The target is a DUF3888 domain-containing protein from Bacillales, possibly just one domain of it, and the binder is a nanobody.

Target sequence: MKRIFLFFFCFLFLLTTTANANQPTKTEATRENLLEDAVIDLLQPQMYVAVKEFYGTTYDKAFQCLKVVDIKKLHHPGSWMFEATLEGMTYSGAHSPPHDIFTVTVKKVGKIIIGF

Starting binder: DVQLVESGGGSVQAGGSLRLSCAASGKTSSIKAMGWFRQAPGKEREGVAAGLTSVDVSYYADSVKGRFTVSLDNAENTVYLQMNSLKPEDTALYYCAAASSNIVPVLRPKPYDYWGQGTQVTVSS

Computed backbone of the complex, before any changes:
Amino acid sequence: MKRIFLFFFCFLFLLTTTANANQPTKTEATRENLLEDAVIDLLQPQMYVAVKEFYGTTYDKAFQCLKVVDIKKLHHPGSWMFEATLEGMTYSGAHSPPHDIFTVTVKKVGKIIIGF
Amino acid sequence: DVQLVESGGGSVQAGGSLRLSCAASGKTSSIKAMGWFRQAPGKEREGVAAGLTSVDVSYYADSVKGRFTVSLDNAENTVYLQMNSLKPEDTALYYCAAASSNIVPVLRPKPYDYWGQGTQVTVSS
Repeated sequence: MKRIFLFFFCFLFLLTTTANANQPTKTEATRENLLEDAVIDLLQPQMYVAVKEFYGTTYDKAFQCLKVVDIKKLHHPGSWMFEATLEGMTYSGAHSPPHDIFTVTVKKVGKIIIGF
Repeated sequence: DVQLVESGGGSVQAGGSLRLSCAASGKTSSIKAMGWFRQAPGKEREGVAAGLTSVDVSYYADSVKGRFTVSLDNAENTVYLQMNSLKPEDTALYYCAAASSNIVPVLRPKPYDYWGQGTQVTVSS
């Protein structure tokens, strides 16, 4: 009952995470976790835009506990227009403050970037 | 073009409870986050609790965790703050806030575009 939201904080709070009774860890190499990591990797540059706008710099800033808290298609199930919300907690240096939770919503208008 | 109206403030003795409400009207479909901030005399406005409109996630200042609960009613465009085990240190003017920005540090006031007029909470010892 009181162990309600712990996976939102990366389960890297070691003892503060609940037992694995009702939530999977985000570090397992499941298909869902790998897809989430891929979405985060592709979209996380927008989190650093937010860091620069709020702090004035990206120097010595990084995110821990990155996750996708929401993703949806914008019109109908066949749409290629997506809206995703990423969440992450900032840190400096060796995980020092400030520890601000950023949420960034990115709208993707169905274009596929083909590398090479 | 979003209006926020708080209610539910008042005076209570330490250990008591209060429930704040904030109703949003206008272009509420643009709101990405709603939250509660507070300001005591001579202090800066600080984040208390906030939630996202698109998913059931809530965030709390360390000083209120386990005592306060934020909840959103998307159908009524209303955010609530249940305040339990109140302490004299919780005495402040409480503001409802809403953000339409895609970039929200959820417990910092700067990203919030819309603010209510505030409702006073006084906790006597």

The site spans target strands carrying Val69, Asp70, Glu87 and Asp100 to Thr105, plus helical Ala50 and Phe54. The binder's CDR3 loop pairs with the Asp100 to Thr105 strand, backbone to backbone, while CDR2 meets target Val69 and Glu87.

All structures and binding outcomes here are computed, not measured. Numbering is sequential along each chain, not by antibody convention. Every swap alters the binder's parent sequence, the best design so far.

## Trial 1

Q: Ser58Thr and Ala99His change residues without steady target contacts, and Val104Asn changes one backbone-bonded to target Thr103. If built, would this variant outbind the parent sequence?

A: Most likely yes, by prediction, and all three carry forward. Binder Asn104 rests against target Ala50 and Phe102 and hydrogen-bonds to the target's Thr103 backbone. That fuller fit may help, though no swap is isolated.

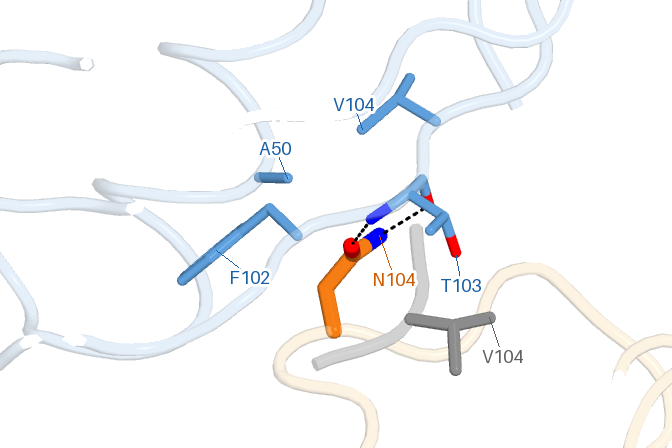
Val104Asn by target Ala50, Phe102 and Thr103, with the old side chain gray, the new orange and target residues blue. Here and below, any dashes link polar atoms that lie close in one sampled model; some don't hold up in repeat predictions, and the text doesn't count them.

## Trial 2

Q: Binder Pro105 touches target Phe54, Asp100 and Phe102, binder Val106 pairs with target Ile101, and binder Arg108 salt-bridges target Asp100. Pro105Gly, Val106Pro and Arg108Met: keep or toss?

A: Toss; predicted binding worsens sharply, with no reliable placement. Proline lacks the backbone NH used in strand pairing and methionine lacks arginine's charge, so several anchors may fail together.

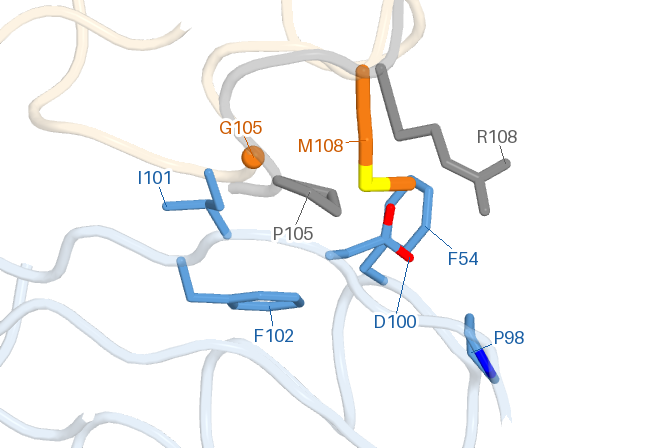
Arg108Met and Pro105Gly overlaid on the parent's pose, by target Phe54, Asp100 and Phe102.

## Trial 3

Q: Binder Val55 touches target Asp70, while binder Tyr59 and Val106 both lie against target Ile101 and Thr103. Do Val55Ser, Tyr59Gly and Val106Tyr compromise recognition?

A: Yes, modelled recognition suffers severely, and no convincing complex forms. Removing one ring may leave a hollow, while adding another may crowd the paired strands.

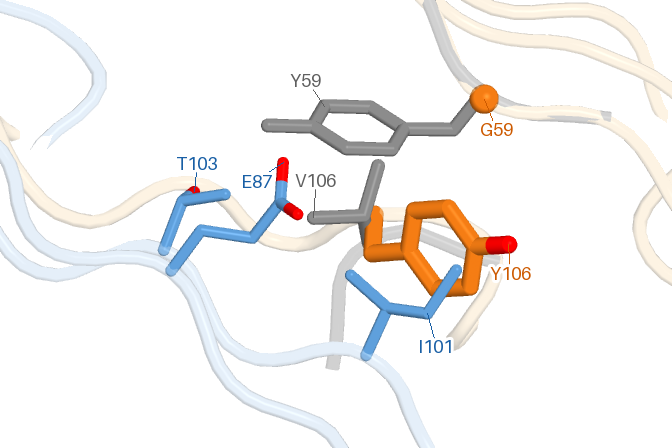
Val106Tyr and Tyr59Gly overlaid on the parent's pose, by target Glu87, Ile101 and Thr103.

## Trial 4

Q: In CDR2, Leu52 grazes target Thr85 and Thr103, Val57 brushes target Glu87, and Tyr59 hydrogen-bonds to that glutamate. Say we introduce Leu52Thr, Val57His and Tyr59Phe: gain, loss or no real change?

A: A large predicted loss, leaving the binder's position uncertain. Phenylalanine lacks the hydroxyl suited to target Glu87, a plausible cause, though the other swaps may contribute.

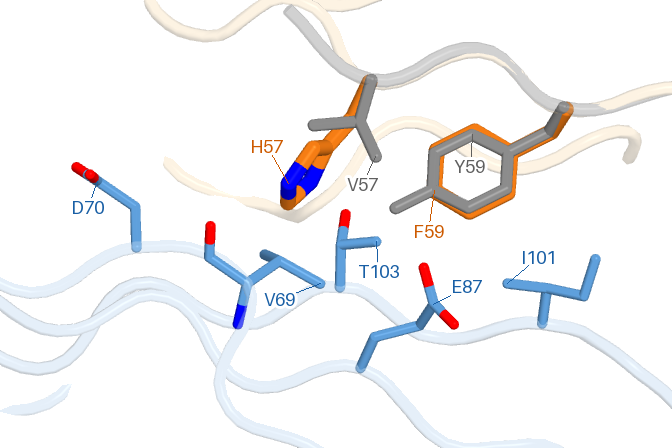
Tyr59Phe and Val57His overlaid on the parent's pose, by target Val69, Glu87 and Ile101.

## Trial 5

Q: Binder Tyr59 bonds to target Glu87 and covers target Ile101 and Thr103. Which way does affinity move with Tyr59Asn alone?

A: Steeply downward in the prediction, with no dependable docking. Asparagine can hydrogen-bond, but is probably too short to reach the glutamate or replace the ring's packing.

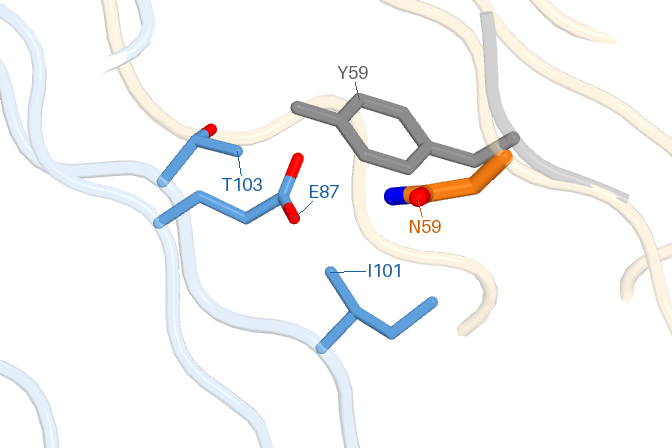
Tyr59Asn overlaid on the parent's pose, by target Glu87, Ile101 and Thr103.

## Trial 6

Q: Tyr59Asn replaces the partner of target Glu87, and Pro105Phe enlarges the residue against target Phe54 and Phe102. Is this variant a stronger binder?

A: No, it is predicted to be far weaker, without a settled pose. Tyr59Asn does that alone, so little can be learned about the phenylalanine.

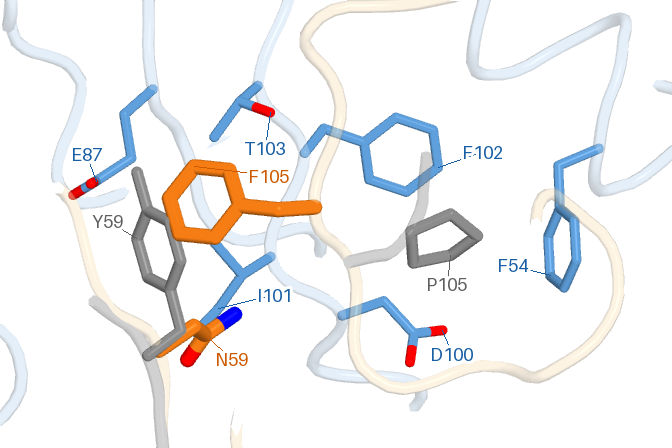
Tyr59Asn and Pro105Phe overlaid on the parent's pose, by target Phe54, Glu87 and Phe102.

## Trial 7

Q: Binder Val57 only skims target Glu87, and binder Ile103 makes a backbone hydrogen bond to target Thr103. Would a variant with Val57Arg and Ile103Thr beat the parent sequence?

A: Most likely yes; computed binding improves, and both carry forward. Binder Arg57 salt-bridges target Glu87 and leans on target Val69, despite the nearby positive charge of target Lys67. Binder Thr103 hydrogen-bonds to target Glu53. Either new partnership with an acidic residue could explain the gain.

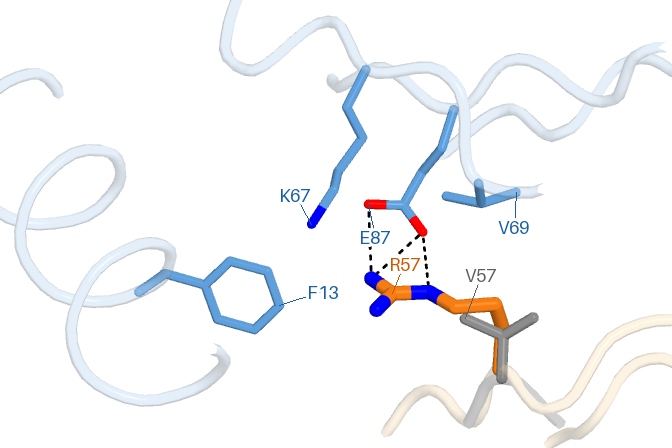
Val57Arg by target Lys67, Val69 and Glu87.

## Trial 8

Q: Binder Tyr59 still meets target Glu87, Ile101 and Thr103. Tyr59Ile: keep or toss?

A: Toss; expected binding falls greatly, and the binder cannot be placed reliably. Hydrophobicity alone seems no substitute for tyrosine's reach, flat ring and hydroxyl.

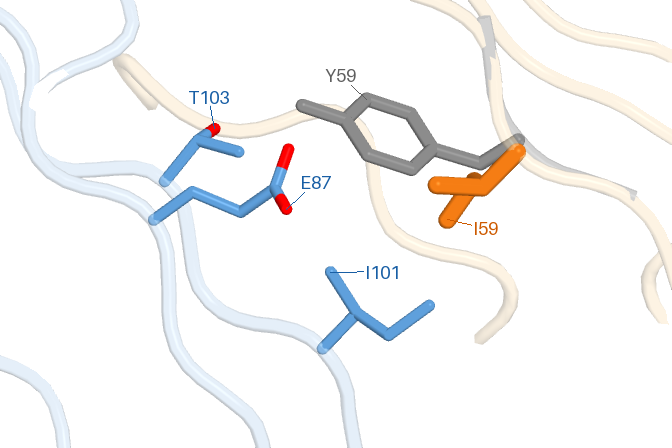
Tyr59Ile overlaid on the parent's pose, by target Glu87, Ile101 and Thr103.

## Trial 9

Q: Binder Val55 touches target Val69 and Asp70, while binder Arg57 and Arg108 salt-bridge target Glu87 and Asp100 respectively. Do Val55Pro, Arg57Met and Arg108Ala compromise recognition?

A: Yes, predicted recognition is badly compromised, with no clear binding mode. Losing both charge pairs is a likely reason, and proline may also distort CDR2.

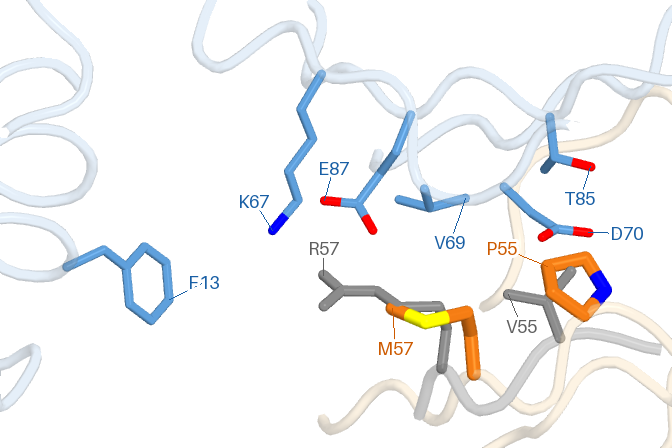
Val55Pro and Arg57Met by target Val69, Asp70 and Glu87.

## Trial 10

Q: Binder Arg57, Asn102 and Thr103 contact target Glu87, Phe116 and Glu53 respectively. Say we make Arg57Tyr, Asn102Thr and Thr103Asp: gain, loss or neither?

A: A heavy computed loss, without a trustworthy pose. Tyrosine cannot keep the salt bridge, and aspartate may repel target Glu53.

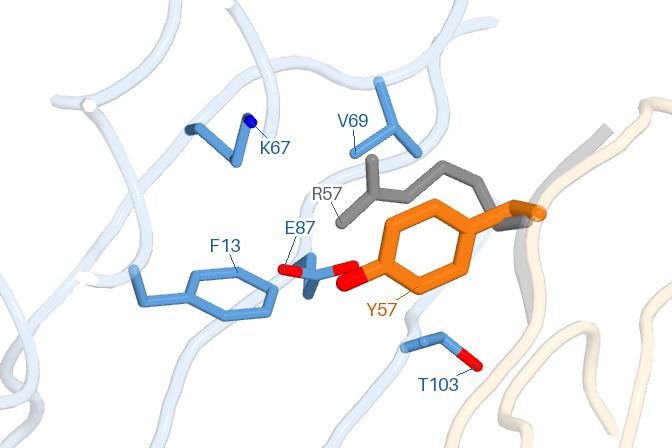
Arg57Tyr overlaid on the parent's pose, by target Lys67, Val69 and Glu87.

## Trial 11

Q: Binder Asn102 touches target Phe116, and binder Asn104 meets target Phe102 and the target's Thr103 backbone. Where does affinity move with Asn102Met and Asn104Val?

A: Downward, as modelled. Binder Met102 and Val104 pair with the backbones of target Thr105 and Thr103, and binder Lys32 gains a salt bridge to target Glu83. Binder Thr103 trades its bond to target Glu53 for packing. These mixed changes do not clearly explain the decline.

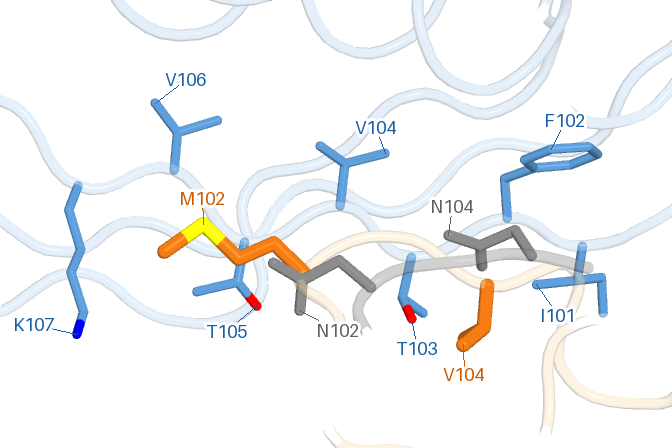
Asn102Met and Asn104Val by target Phe102, Thr103, Thr105 and Lys107.

## Trial 12

Q: Binder Arg57 pairs with target Glu87, and binder Pro105 sits against target Phe54, Asp100 and Phe102. Do Arg57Val and Pro105Asn make a stronger binder?

A: No, a much weaker one is predicted, with no credible docking. Earlier designs dock with binder Val57, which casts suspicion on polar asparagine among aromatic rings, though the missing salt bridge may matter too.

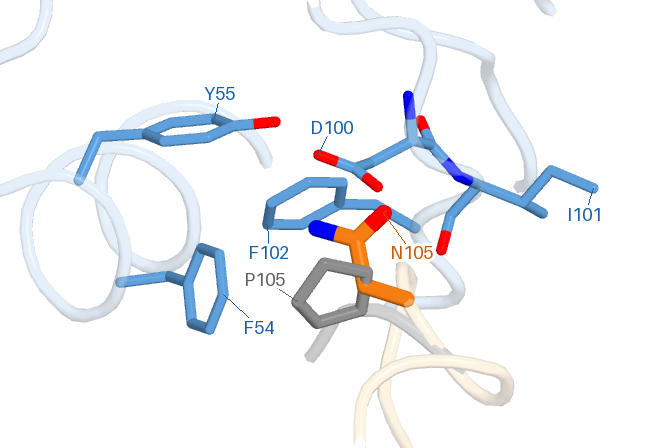
Pro105Asn overlaid on the parent's pose, by target Phe54, Asp100 and Phe102.

## Trial 13

Q: Binder Leu52 rests on target Thr103, and binder Lys110 on target Phe54. Would Leu52Thr with Lys110Tyr outbind the parent sequence?

A: Probably not; it falls far short in the prediction, and its placement is unresolved. Threonine may be too short or tyrosine too bulky, but the effects cannot be separated.

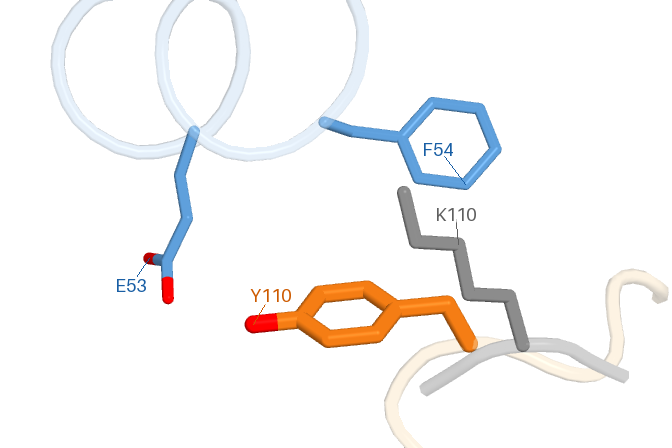
Lys110Tyr overlaid on the parent's pose, by target Glu53 and Phe54.

## Trial 14

Q: Binder Arg57 engages target Val69 and Glu87, and binder Asn104 engages target Phe102 and Thr103. Arg57Val with Asn104Ile: keep or toss?

A: Toss; modelled binding is far worse. Binder Ile104 pairs with the target's Thr103 backbone, but binder Val57 hardly reaches the target. Losing the salt bridge, along with binder Thr103's bond to target Glu53, probably outweighs new contacts at target Thr105 and Ala50.

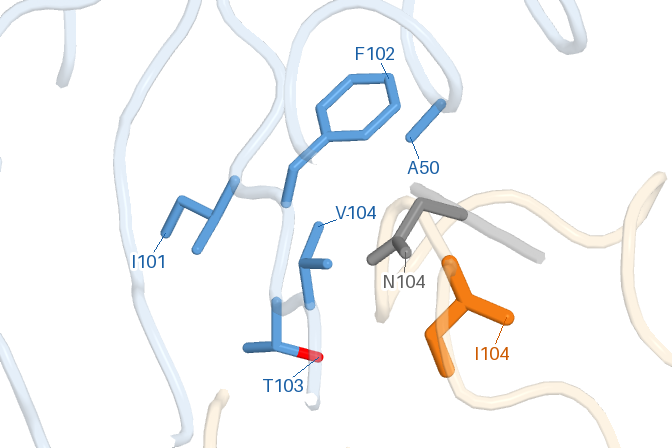
Asn104Ile by target Ala50, Phe102 and Thr103.

## Trial 15

Q: Binder Val55 lies against target Val69 and Asp70, and binder Arg57 against target Val69 and Glu87. Do Val55His and Arg57Phe compromise recognition?

A: Yes, greatly, by prediction. Binder Phe57 still touches target Val69 but forms no salt bridge, and binder His55 makes only glancing contact. Ring packing apparently cannot repay those losses.

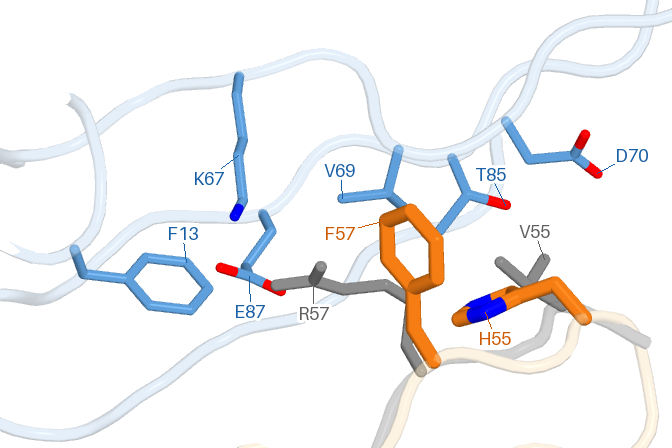
Arg57Phe and Val55His by target Val69, Asp70 and Glu87.

## Trial 16

Q: Binder Pro105 nestles against target Phe54, Asp100 and Phe102. Say we introduce Pro105Val alone: gain, loss or no real change?

A: A large predicted gain, and the swap is kept. Valine touches the same residues. Elsewhere, binder Ser54 gains a hydrogen bond to target Asp70 and binder Asn102 pairs with target Thr105, while some contacts with target Thr103 and Glu53 disappear. Compact, nonpolar and strand-favoring, valine may let CDR3 align better with the target strand.

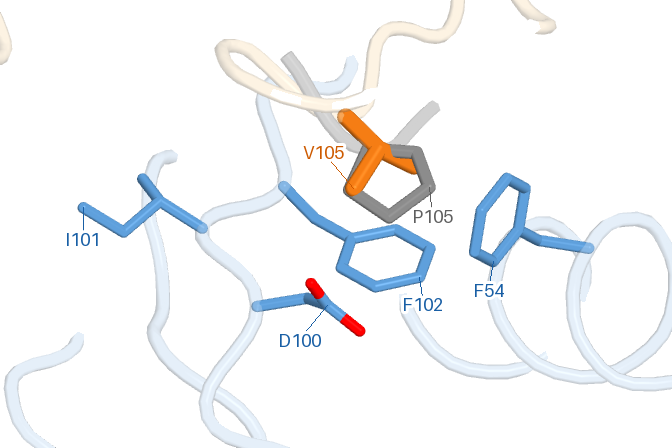
Pro105Val by target Phe54, Asp100 and Phe102.

## What the target wants

The best design carries Val57Arg, Ser58Thr, Ala99His, Ile103Thr, Val104Asn and Pro105Val, and is predicted to bind far better than the start.

Final sequence: DVQLVESGGGSVQAGGSLRLSCAASGKTSSIKAMGWFRQAPGKEREGVAAGLTSVDRTYYADSVKGRFTVSLDNAENTVYLQMNSLKPEDTALYYCAAHSSNTNVVLRPKPYDYWGQGTQVTVSS

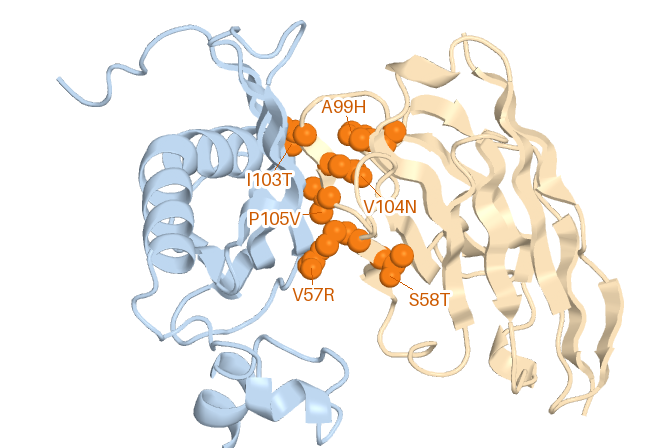
The final complex, with the target pale blue, the binder pale orange and side chains changed from the start as orange spheres.

The predictions favor a CDR3 that extends the target's sheet, with binder Asn102, Asn104 and Val106 backbone-paired to target Thr105, Thr103 and Ile101. Valine at binder position 105, against target Phe54 and Phe102, is the only improvement shown in isolation. Binder Arg108 supplies a positive partner for target Asp100, and joins binder Lys110 and Pro111 around target Phe54.

In CDR2, they favor tyrosine at 59 and arginine at 57, both engaging target Glu87, with small Ser54 and Val55 beside target Asp70. The binder's polar Thr103 and Asn104 are supported only by combined swaps, and its Thr58 and His99 have no evident interface role.

The predictions argue most directly against replacing binder Tyr59. Less certainly, since those swaps come in groups, they disfavor removing either interface arginine, putting proline at binder position 106, or putting glycine or asparagine at binder position 105.